Editing a nanobody against a bacterial LysM domain-containing protein

The surface that this nanobody covered on its target, a LysM domain-containing protein from a Verrucomicrobiota bacterium, consisted mainly of β-strands rich in hydrophobic side chains and a short turn joining two of them. All structures and effects described here were computed, and none was confirmed by experiment.

Target sequence: MLAKIARKLKTTPELIMRMNNMSGTMLRIGDHLLVSHPDFSMIVQRKANSVVLLNHGAFFKQYHVLEAKLPGKQPAKISAKVAETMAWKDGKRVGVGSKEYLSSTRWIRLAGASGYTLYSVPDSAHPNLDQPPPPTGLGLAASDLEELSSLVKNGLAVTITD

Starting nanobody: QVQLVESGGGLVQAGGSLRLSCAASGSTVSTNSTGWYRQAPGKQRELVATIYAFDIIEYADSVKGRFTISRDNAKNTVYLQMNSLKPEDTAVYYCRHIESVGGGYLDYWGQGTQVTVSS

This is the structural model for those sequences.
């Protein structure tokens, strides 16, 4: 649907979304409003080994969990929030403004679910282990966490389920 | 083309019940967001209840414990069971459906169905 609209406008779906985020304006597409302000929420599915992003409650993207080291007995459902995104390089935390940031690996820490840190697993795009994994957490591909960290904000709602 | 067909509105006495239906075609309710908003005369449209992908549900505080939203994926239909109705629930109820597309989403609204709760 958006891909067809982007093709008619000689642009990309990503650019349409970026322009609306920057300007804060709503786009009209045909007889329907494209609301371009993303409102992401996250679902961690423990049994499916999956992290899902929803946009306004609708499926947006799924990321695979490559490794999981979870605490013992867990509630069926945990309500959490993104606490912060972290960037690591050569065993050290680095800031957004540093030269090292662009090549850094990203982790996502959750509030309300301390055993569920999303940590990076090296992949072909990010081959180095910049930080040893935490004792508990969920390992995702480093490239997936780079993308996730660019989409999520502190306070983003996270639901952890089976 | 996405179409939303609302039904189940009407006149009911206070304390009574109604069940609203929103049947969707051209878009799937199981992976998208579908819910209900209402607008009373002279007031702004407000959220009543919505069911998101993966059965994440949100209710307005004013309806918690009285209204139940549910989804039948086989019929591609979302229901709002409204119990213990009050005159304050009198409004036009609109089905809203949000479809995820590429880098964004599309927003669809039904034409509305009147709910009138008499004292």
């Amino acid at each position: 649907m958006l891909a067809k609209i982007a093709r008619k406008l000689k642009t990309t779906p990503e650019l349409i979304m970026r322009m609306n985020n920057m300007s804060g304006t709503m786009l009209r597409i045909g007889d329907h409003l494209l609301v371009s302000h993303p409102d992401f929420s996250m679902i961690v599915q423990r049994k499916a080994n999956s992290v899902v992003l929803l946009n306004h409650g609708a499926f947006f993207k799924q990321y695979h969990v490559l490794e999981a080291k979870l605490p013992g007995k867990q509630p069926a459902k945990i309500s959490a929030k993104v606490a912060e995104t972290m960037a690591w390089k050569d065993g050290k935390r680095v800031g957004v403004g540093s030269k090292e940031y662009l090549s850094s690996t990203r982790w996502i820490r959750l509030a309300g679910a301390s055993g569920y840190t999303l940590y990076s697993v090296p992949d072909s795009a990010h081959p180095n282990l910049d930080q040893p994994p935490p004792p508990t957490g969920l390992g995702l591909a480093a490239s997936d966490l780079e993308e996730l960290s660019s989409l999520v904000k502190n306070g983003l709602a996270v639901t952890i389920t089976d | 083309q996405v179409q939303l067909v609302e039904s189940g509105g009407g006149l009911v006495q206070a304390g009574g019940s109604l069940r609203l239906s929103c049947a969707a075609s051209g878009s799937t309710v199981s992976t998208n967001s579908t819910g209900w908003y209402r607008q009373a005369p002279g007031k702004q449209r407000e959220l009543v209840a919505t069911i998101y992908a993966f059965d994440i549900i949100e209710y307005a505080d004013s309806v918690k414990g009285r209204f139940t939203i549910s989804r039948d994926n086989a019929k591609n239909t979302v229901y709002l069971q409204m119990n213990s109705l009050k005159p304050e629930d009198t409004a036009v109820y609109y089905c809203r459906h949000i479809e995820s597309v590429g880098g964004g989403y599309l927003d669809y609204w039904g034409q509305g169905t009147q709910v009138t709760v008499s004292s």

Residues are numbered sequentially along each chain, not by an antibody scheme. In the starting model, the binder's Thr31 in CDR1 and Ala53 in CDR2 made backbone-to-backbone hydrogen bonds with target Phe59 and Gly57, respectively. Binder Phe54 lay against target Ile43, Gln45, Val52, Leu54 and Phe59, while CDR3 reached from the turn at target His56 toward target Leu34. This design was the first running best.

1. Y52T+F54P+I98M was predicted to bind far more weakly than the start. Binder Tyr52 and Ile98 had rested on target Gly57 and His56, and Phe54 had covered the hydrophobic strand surface. The mutant could not be placed reliably, so there were no new contacts to read. Proline would remove the aromatic ring and constrain CDR2, but any of the three edits could have contributed.

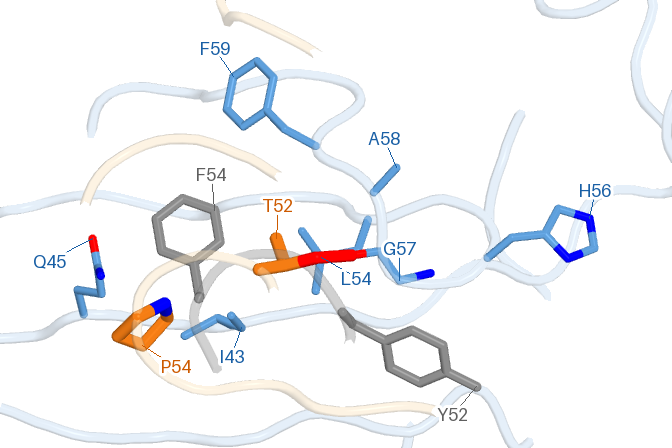
F54P and Y52T near target Ile43, Leu54, Gly57 and Phe59, with old side chains in gray, new ones in orange and target residues in blue. The close-ups each come from a single predicted structure, whose polar contacts are dashed; the text follows the consensus of the predictions, so the two can differ.

2. Y52H had a positive predicted effect and became the running best. Histidine lay against target Gly57 just as tyrosine had, so the contacts did not explain the gain. A glycine leaves its backbone open to a flat ring, and the smaller imidazole may simply have fitted this turn more comfortably.

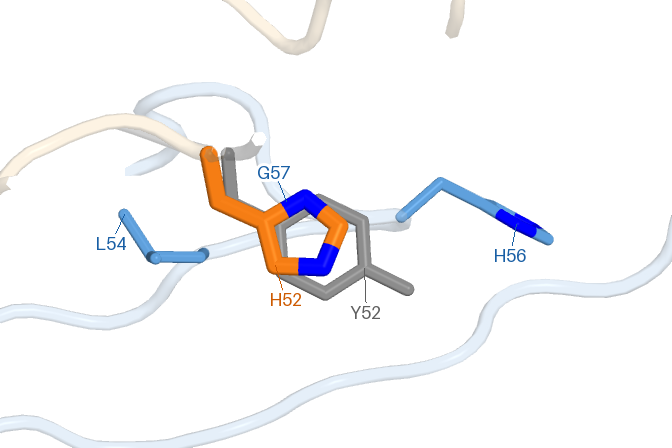
Y52H beside target Leu54, His56 and Gly57.

3. T31G left predicted binding about the same and was not kept. The binder's hydrogen bond to target Phe59 ran between main-chain atoms, and glycine made it as threonine had. The threonine side chain therefore seemed to add little here.

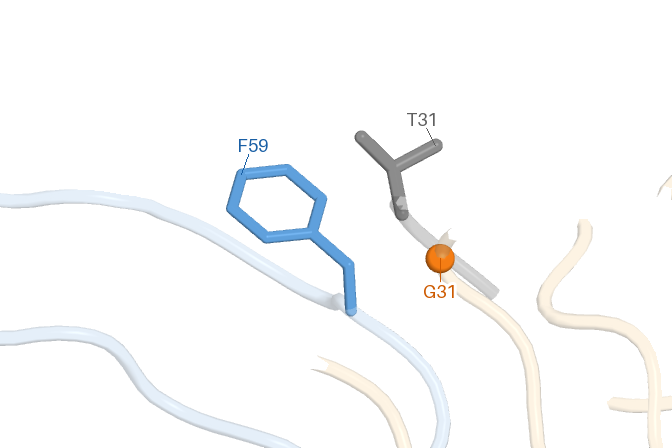
T31G next to target Phe59.

4. For A53P+I56V+G102M, the predicted effect was strongly negative. Binder Ala53 had hydrogen-bonded to target Gly57, whereas Pro53 lay against target Phe59 in a shifted pose. Binder residue 56 moved from target Ile43 and Thr159 to Gln45 and Val52, and Met102, like the glycine before it, found no lasting partner. CDR1 lost its original contacts, including the Thr31 backbone bond, and new ones such as a bond from Ser33 to target Phe59 did not compensate. Proline has no amide hydrogen to donate, making it a plausible cause, though it was not tested alone.

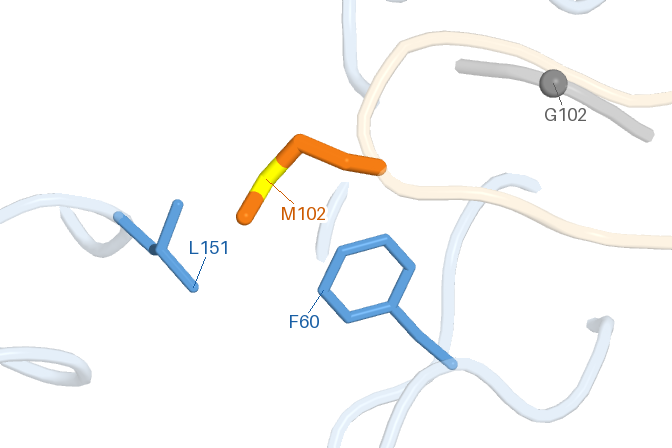
G102M near target Phe60 and Leu151, with the old binder laid onto the new pose.

5. The S33K mutant was predicted to bind much more weakly than the running best. Binder Ser33 had sat against target Gly57, and with lysine there the complex had no dependable arrangement. A long, charged side chain was probably hard to accommodate so close to the turn.

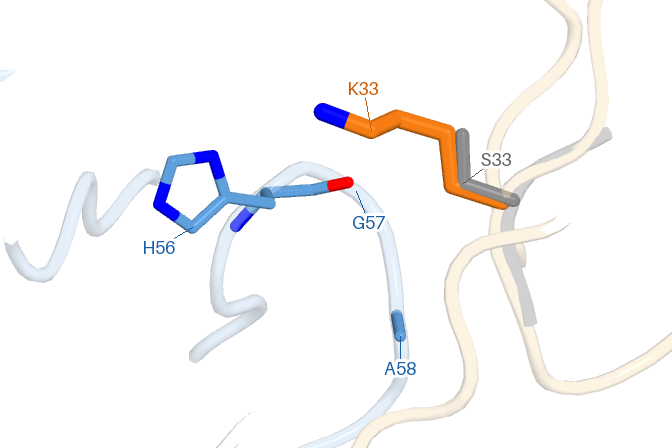
S33K overlaid on the earlier pose, beside target His56, Gly57 and Ala58.

6. G104A was essentially neutral in the prediction, and the glycine stayed. Binder Gly104 had only grazed target Met19, and alanine only grazed target Leu34. Trading one marginal contact for another apparently buried too little surface to matter.

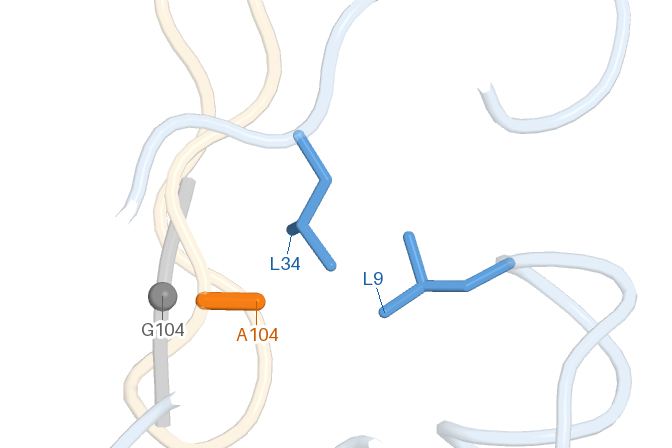
G104A near target Leu9 and Leu34, with the old binder superposed on the new pose.

7. With G103F, the nanobody was predicted to bind more tightly. Glycine had merely brushed target Met19, but phenylalanine settled against target Asn20, Phe40, Phe60 and Leu151, and its backbone hydrogen-bonded to target Asn55. Burying a ring among aromatic and aliphatic side chains probably gave CDR3 a hydrophobic anchor. The running best now carried Y52H+G103F.

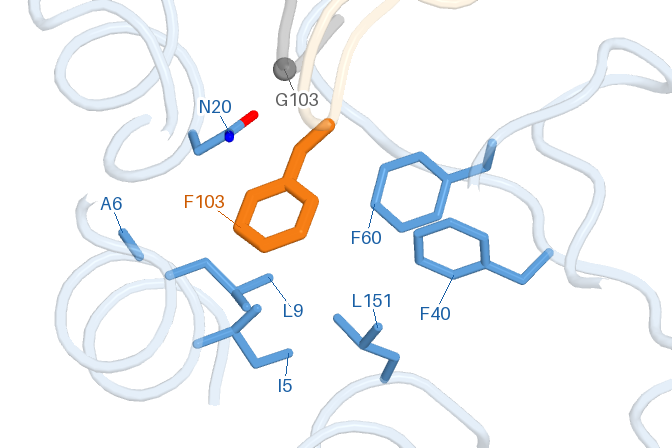
G103F among target Asn20, Phe40, Phe60 and Leu151, with the old binder laid onto the new pose.

8. S33K, tried again on this new background, had a negative predicted effect and was dropped. This time the complex held together, with lysine against target Gly57 where serine had been, although binder Ser100 lost its contact with target Ala58. The penalty was smaller than before, perhaps because Phe103 helped hold the binder in place, but lysine was disfavored in both settings.

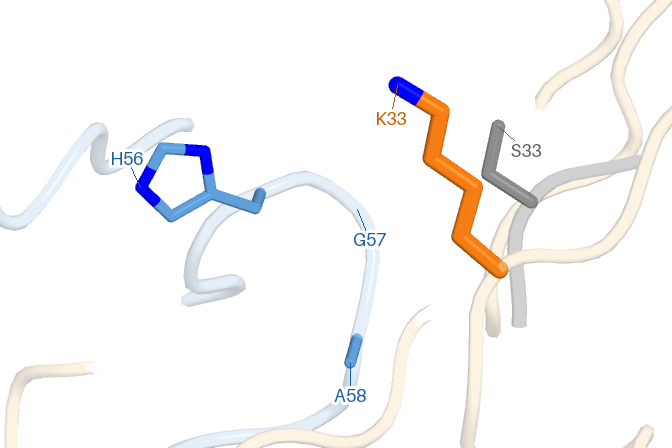
S33K beside target His56, Gly57 and Ala58.

9. T31P+F54A+S100Y was predicted to bind far more weakly. Binder Thr31 had bonded to the backbone of target Phe59, Phe54 had covered the patch around target Ile43 and Val52, and Ser100 had touched target Ala58. No trustworthy pose emerged for the mutant. Proline could have disturbed the backbone pairing, alanine could have left the patch bare and tyrosine could have crowded the turn, but these effects could not be separated.

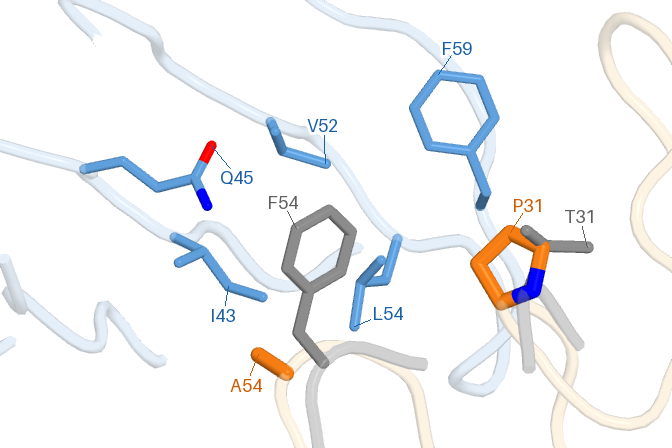
F54A and T31P overlaid on the earlier pose, with target Ile43, Val52, Leu54 and Phe59.

10. L106A made no appreciable difference to predicted binding, and leucine was retained. Shortening the side chain removed its contact with target Leu34, which thus appeared dispensable. Binder Ser100 also came away from target Ala58, suggesting that the same loss in mutant 8 had not by itself caused the lysine penalty.

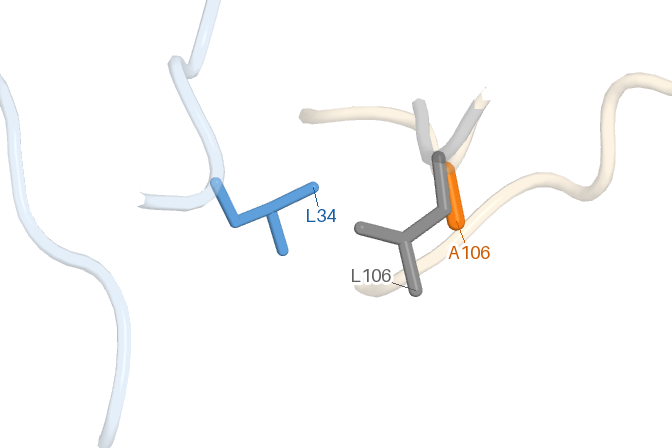
L106A beside target Leu34, with the old binder superposed on the new pose.

11. S33A+F103L+L106D was predicted to bind about as tightly as the running best and was not carried forward. Binder Ala33 kept the contact with target Gly57, consistent with a preference for small residues there, while Asp106 gave up target Leu34. Leu103 retained target Phe60 but exchanged the ring's other partners for Leu15 and Met19, and its backbone bond moved from target Asn55 to Ser36. In this combination at least, the region seemed to accept another sizeable hydrophobic side chain.

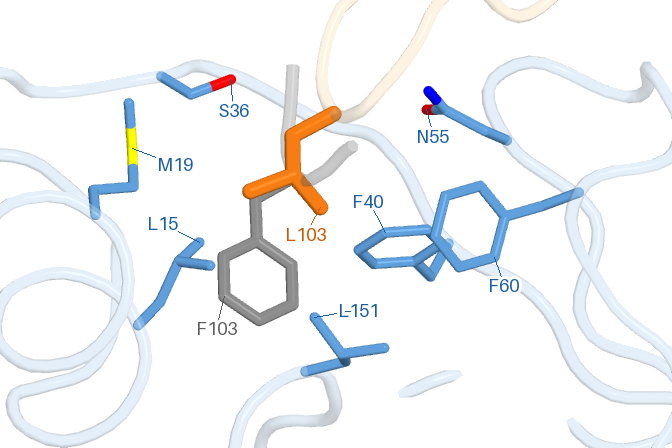
F103L among target Leu15, Met19, Phe40, Phe60 and Leu151.

12. The predicted effect of F54L+S100A+G104D was positive, and all three edits entered the running best. Binder Asp104 kept the backbone bond to target Asn55 that glycine had by then acquired, and added a hydrogen bond to target Ser36. The binder's new Leu54 covered less than phenylalanine had but still held target Ile43 and Val52. Ala100 only skimmed target Ala58 and its neighbors, and binder Ile56 lost target Thr159. With packing reduced, the aspartate's new bond was the most evident explanation, although no mutant isolated it.

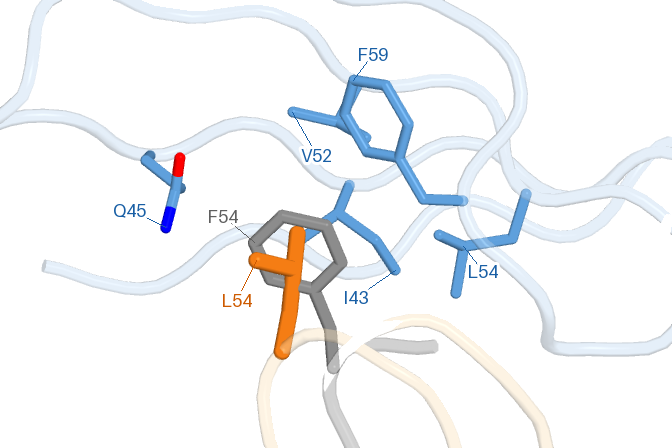
F54L against target Ile43, Gln45, Val52, Leu54 and Phe59.

13. L54S+G102Q+D104T had a large negative predicted effect. Binder Ser54 scarcely reached target Ile43 and Val52, where leucine had made firm contact, and residue 102 remained marginal near target Phe60. Thr104 lay against target Leu34, without the aspartate's bonds to Ser36 and Asn55. Binder Phe103, though unchanged, lost target Met22 and Leu151 along with its own bond to Asn55. Both hydrophobic anchors thus seemed to have loosened at once.

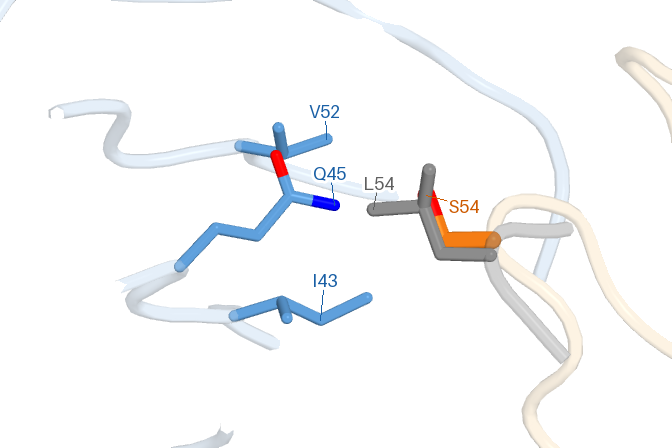
L54S facing target Ile43, Gln45 and Val52.

14. A53S+L54S+G102A was predicted to bind much more weakly. In the running best, binder Ala53 bonded to target Gly57 and nestled against Ala58 and Phe59, binder Leu54 covered the strand patch, and Gly102 made only glancing contacts. The mutant had no reliable placement. It shared L54S with the previous one, which cast suspicion on a small polar residue facing a nonpolar surface without clearing the other two edits.

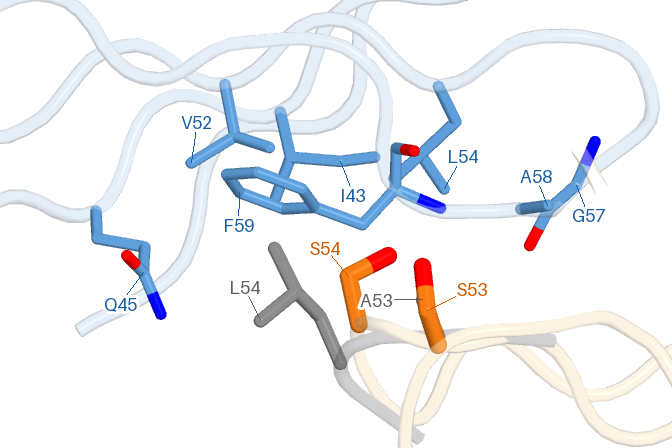
A53S and L54S overlaid on the earlier pose, with target Ile43, Val52, Gly57 and Phe59.

15. For L54G alone, the predicted effect was strongly negative. Glycine removed the side chain that had covered target Ile43 and Val52, and the binder no longer adopted a credible pose. This single edit showed how much the position mattered to the prediction, probably through hydrophobic burial, though a more flexible CDR2 may also have played a part.

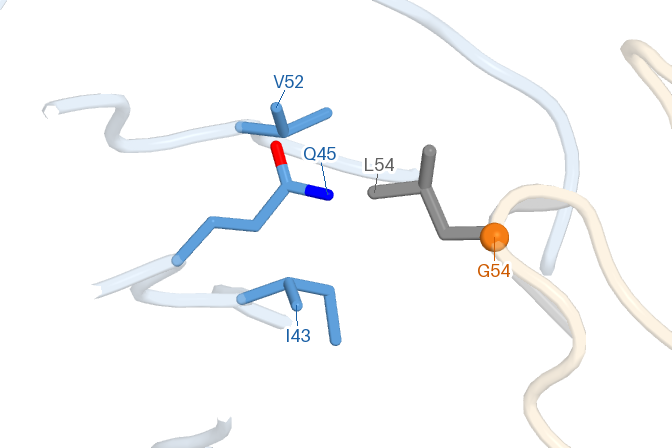
L54G overlaid on the earlier pose, opposite target Ile43, Gln45 and Val52.

16. The N32F+I98Y+G102N mutant was predicted to bind far more weakly. Binder Asn32 had rested on target Ala58, Ile98 had lightly touched target His56 and Ala58, and Gly102 had brushed target Asn55 and Phe60. The mutant's position was too uncertain for contacts to be assigned. Two added aromatic rings may have overcrowded the turn, or the loop may have needed glycine at 102.

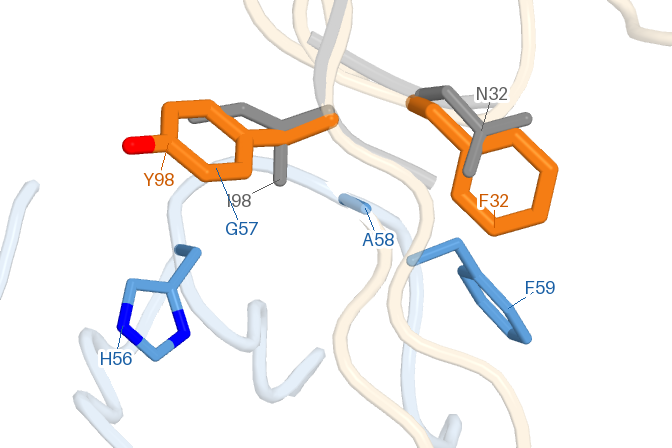
I98Y and N32F overlaid on the earlier pose, around target His56, Gly57, Ala58 and Phe59.

The best design overall was mutant 12, which carried Y52H+F54L+S100A+G103F+G104D. It had a confidently modelled interface and was predicted to bind far more tightly than the starting nanobody.

Final nanobody: QVQLVESGGGLVQAGGSLRLSCAASGSTVSTNSTGWYRQAPGKQRELVATIHALDIIEYADSVKGRFTISRDNAKNTVYLQMNSLKPEDTAVYYCRHIEAVGFDYLDYWGQGTQVTVSS

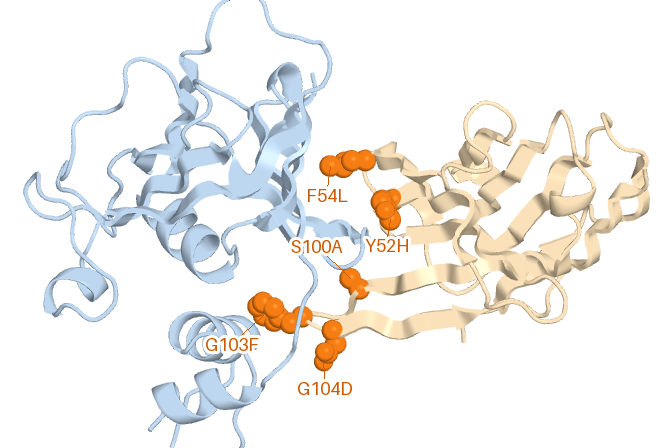
The final complex, with the target in pale blue, the binder in pale orange and the side chains that differ from the start as orange spheres.

Taken together, the predictions favored a binder that paired its backbone with target Phe59 and Gly57, through positions 31 and 53, and supported that pairing with two hydrophobic anchors. One was binder position 54, where leucine or phenylalanine covered target Ile43 and Val52. The other was position 103, where phenylalanine finally lay among target Met19, Met22, Pro38, Phe40, Phe60 and Leu151, and where leucine was tolerated in one combination. Against target Gly57, the predictions preferred histidine to tyrosine at binder position 52, and a small serine or alanine at 33. Aspartate at 104, bonding to target Ser36, belonged to a favorable set of edits, while the side chains at 31 and 106 could be trimmed at little cost.

The clearest things to avoid, by these predictions, were glycine at binder position 54 and lysine at 33. Serine, alanine or proline at 54, proline at the backbone-pairing positions, added aromatic bulk at 32, 98 or 100, and replacements for Gly102 were also suspect, though each appeared only alongside other edits in mutants predicted to bind far more weakly.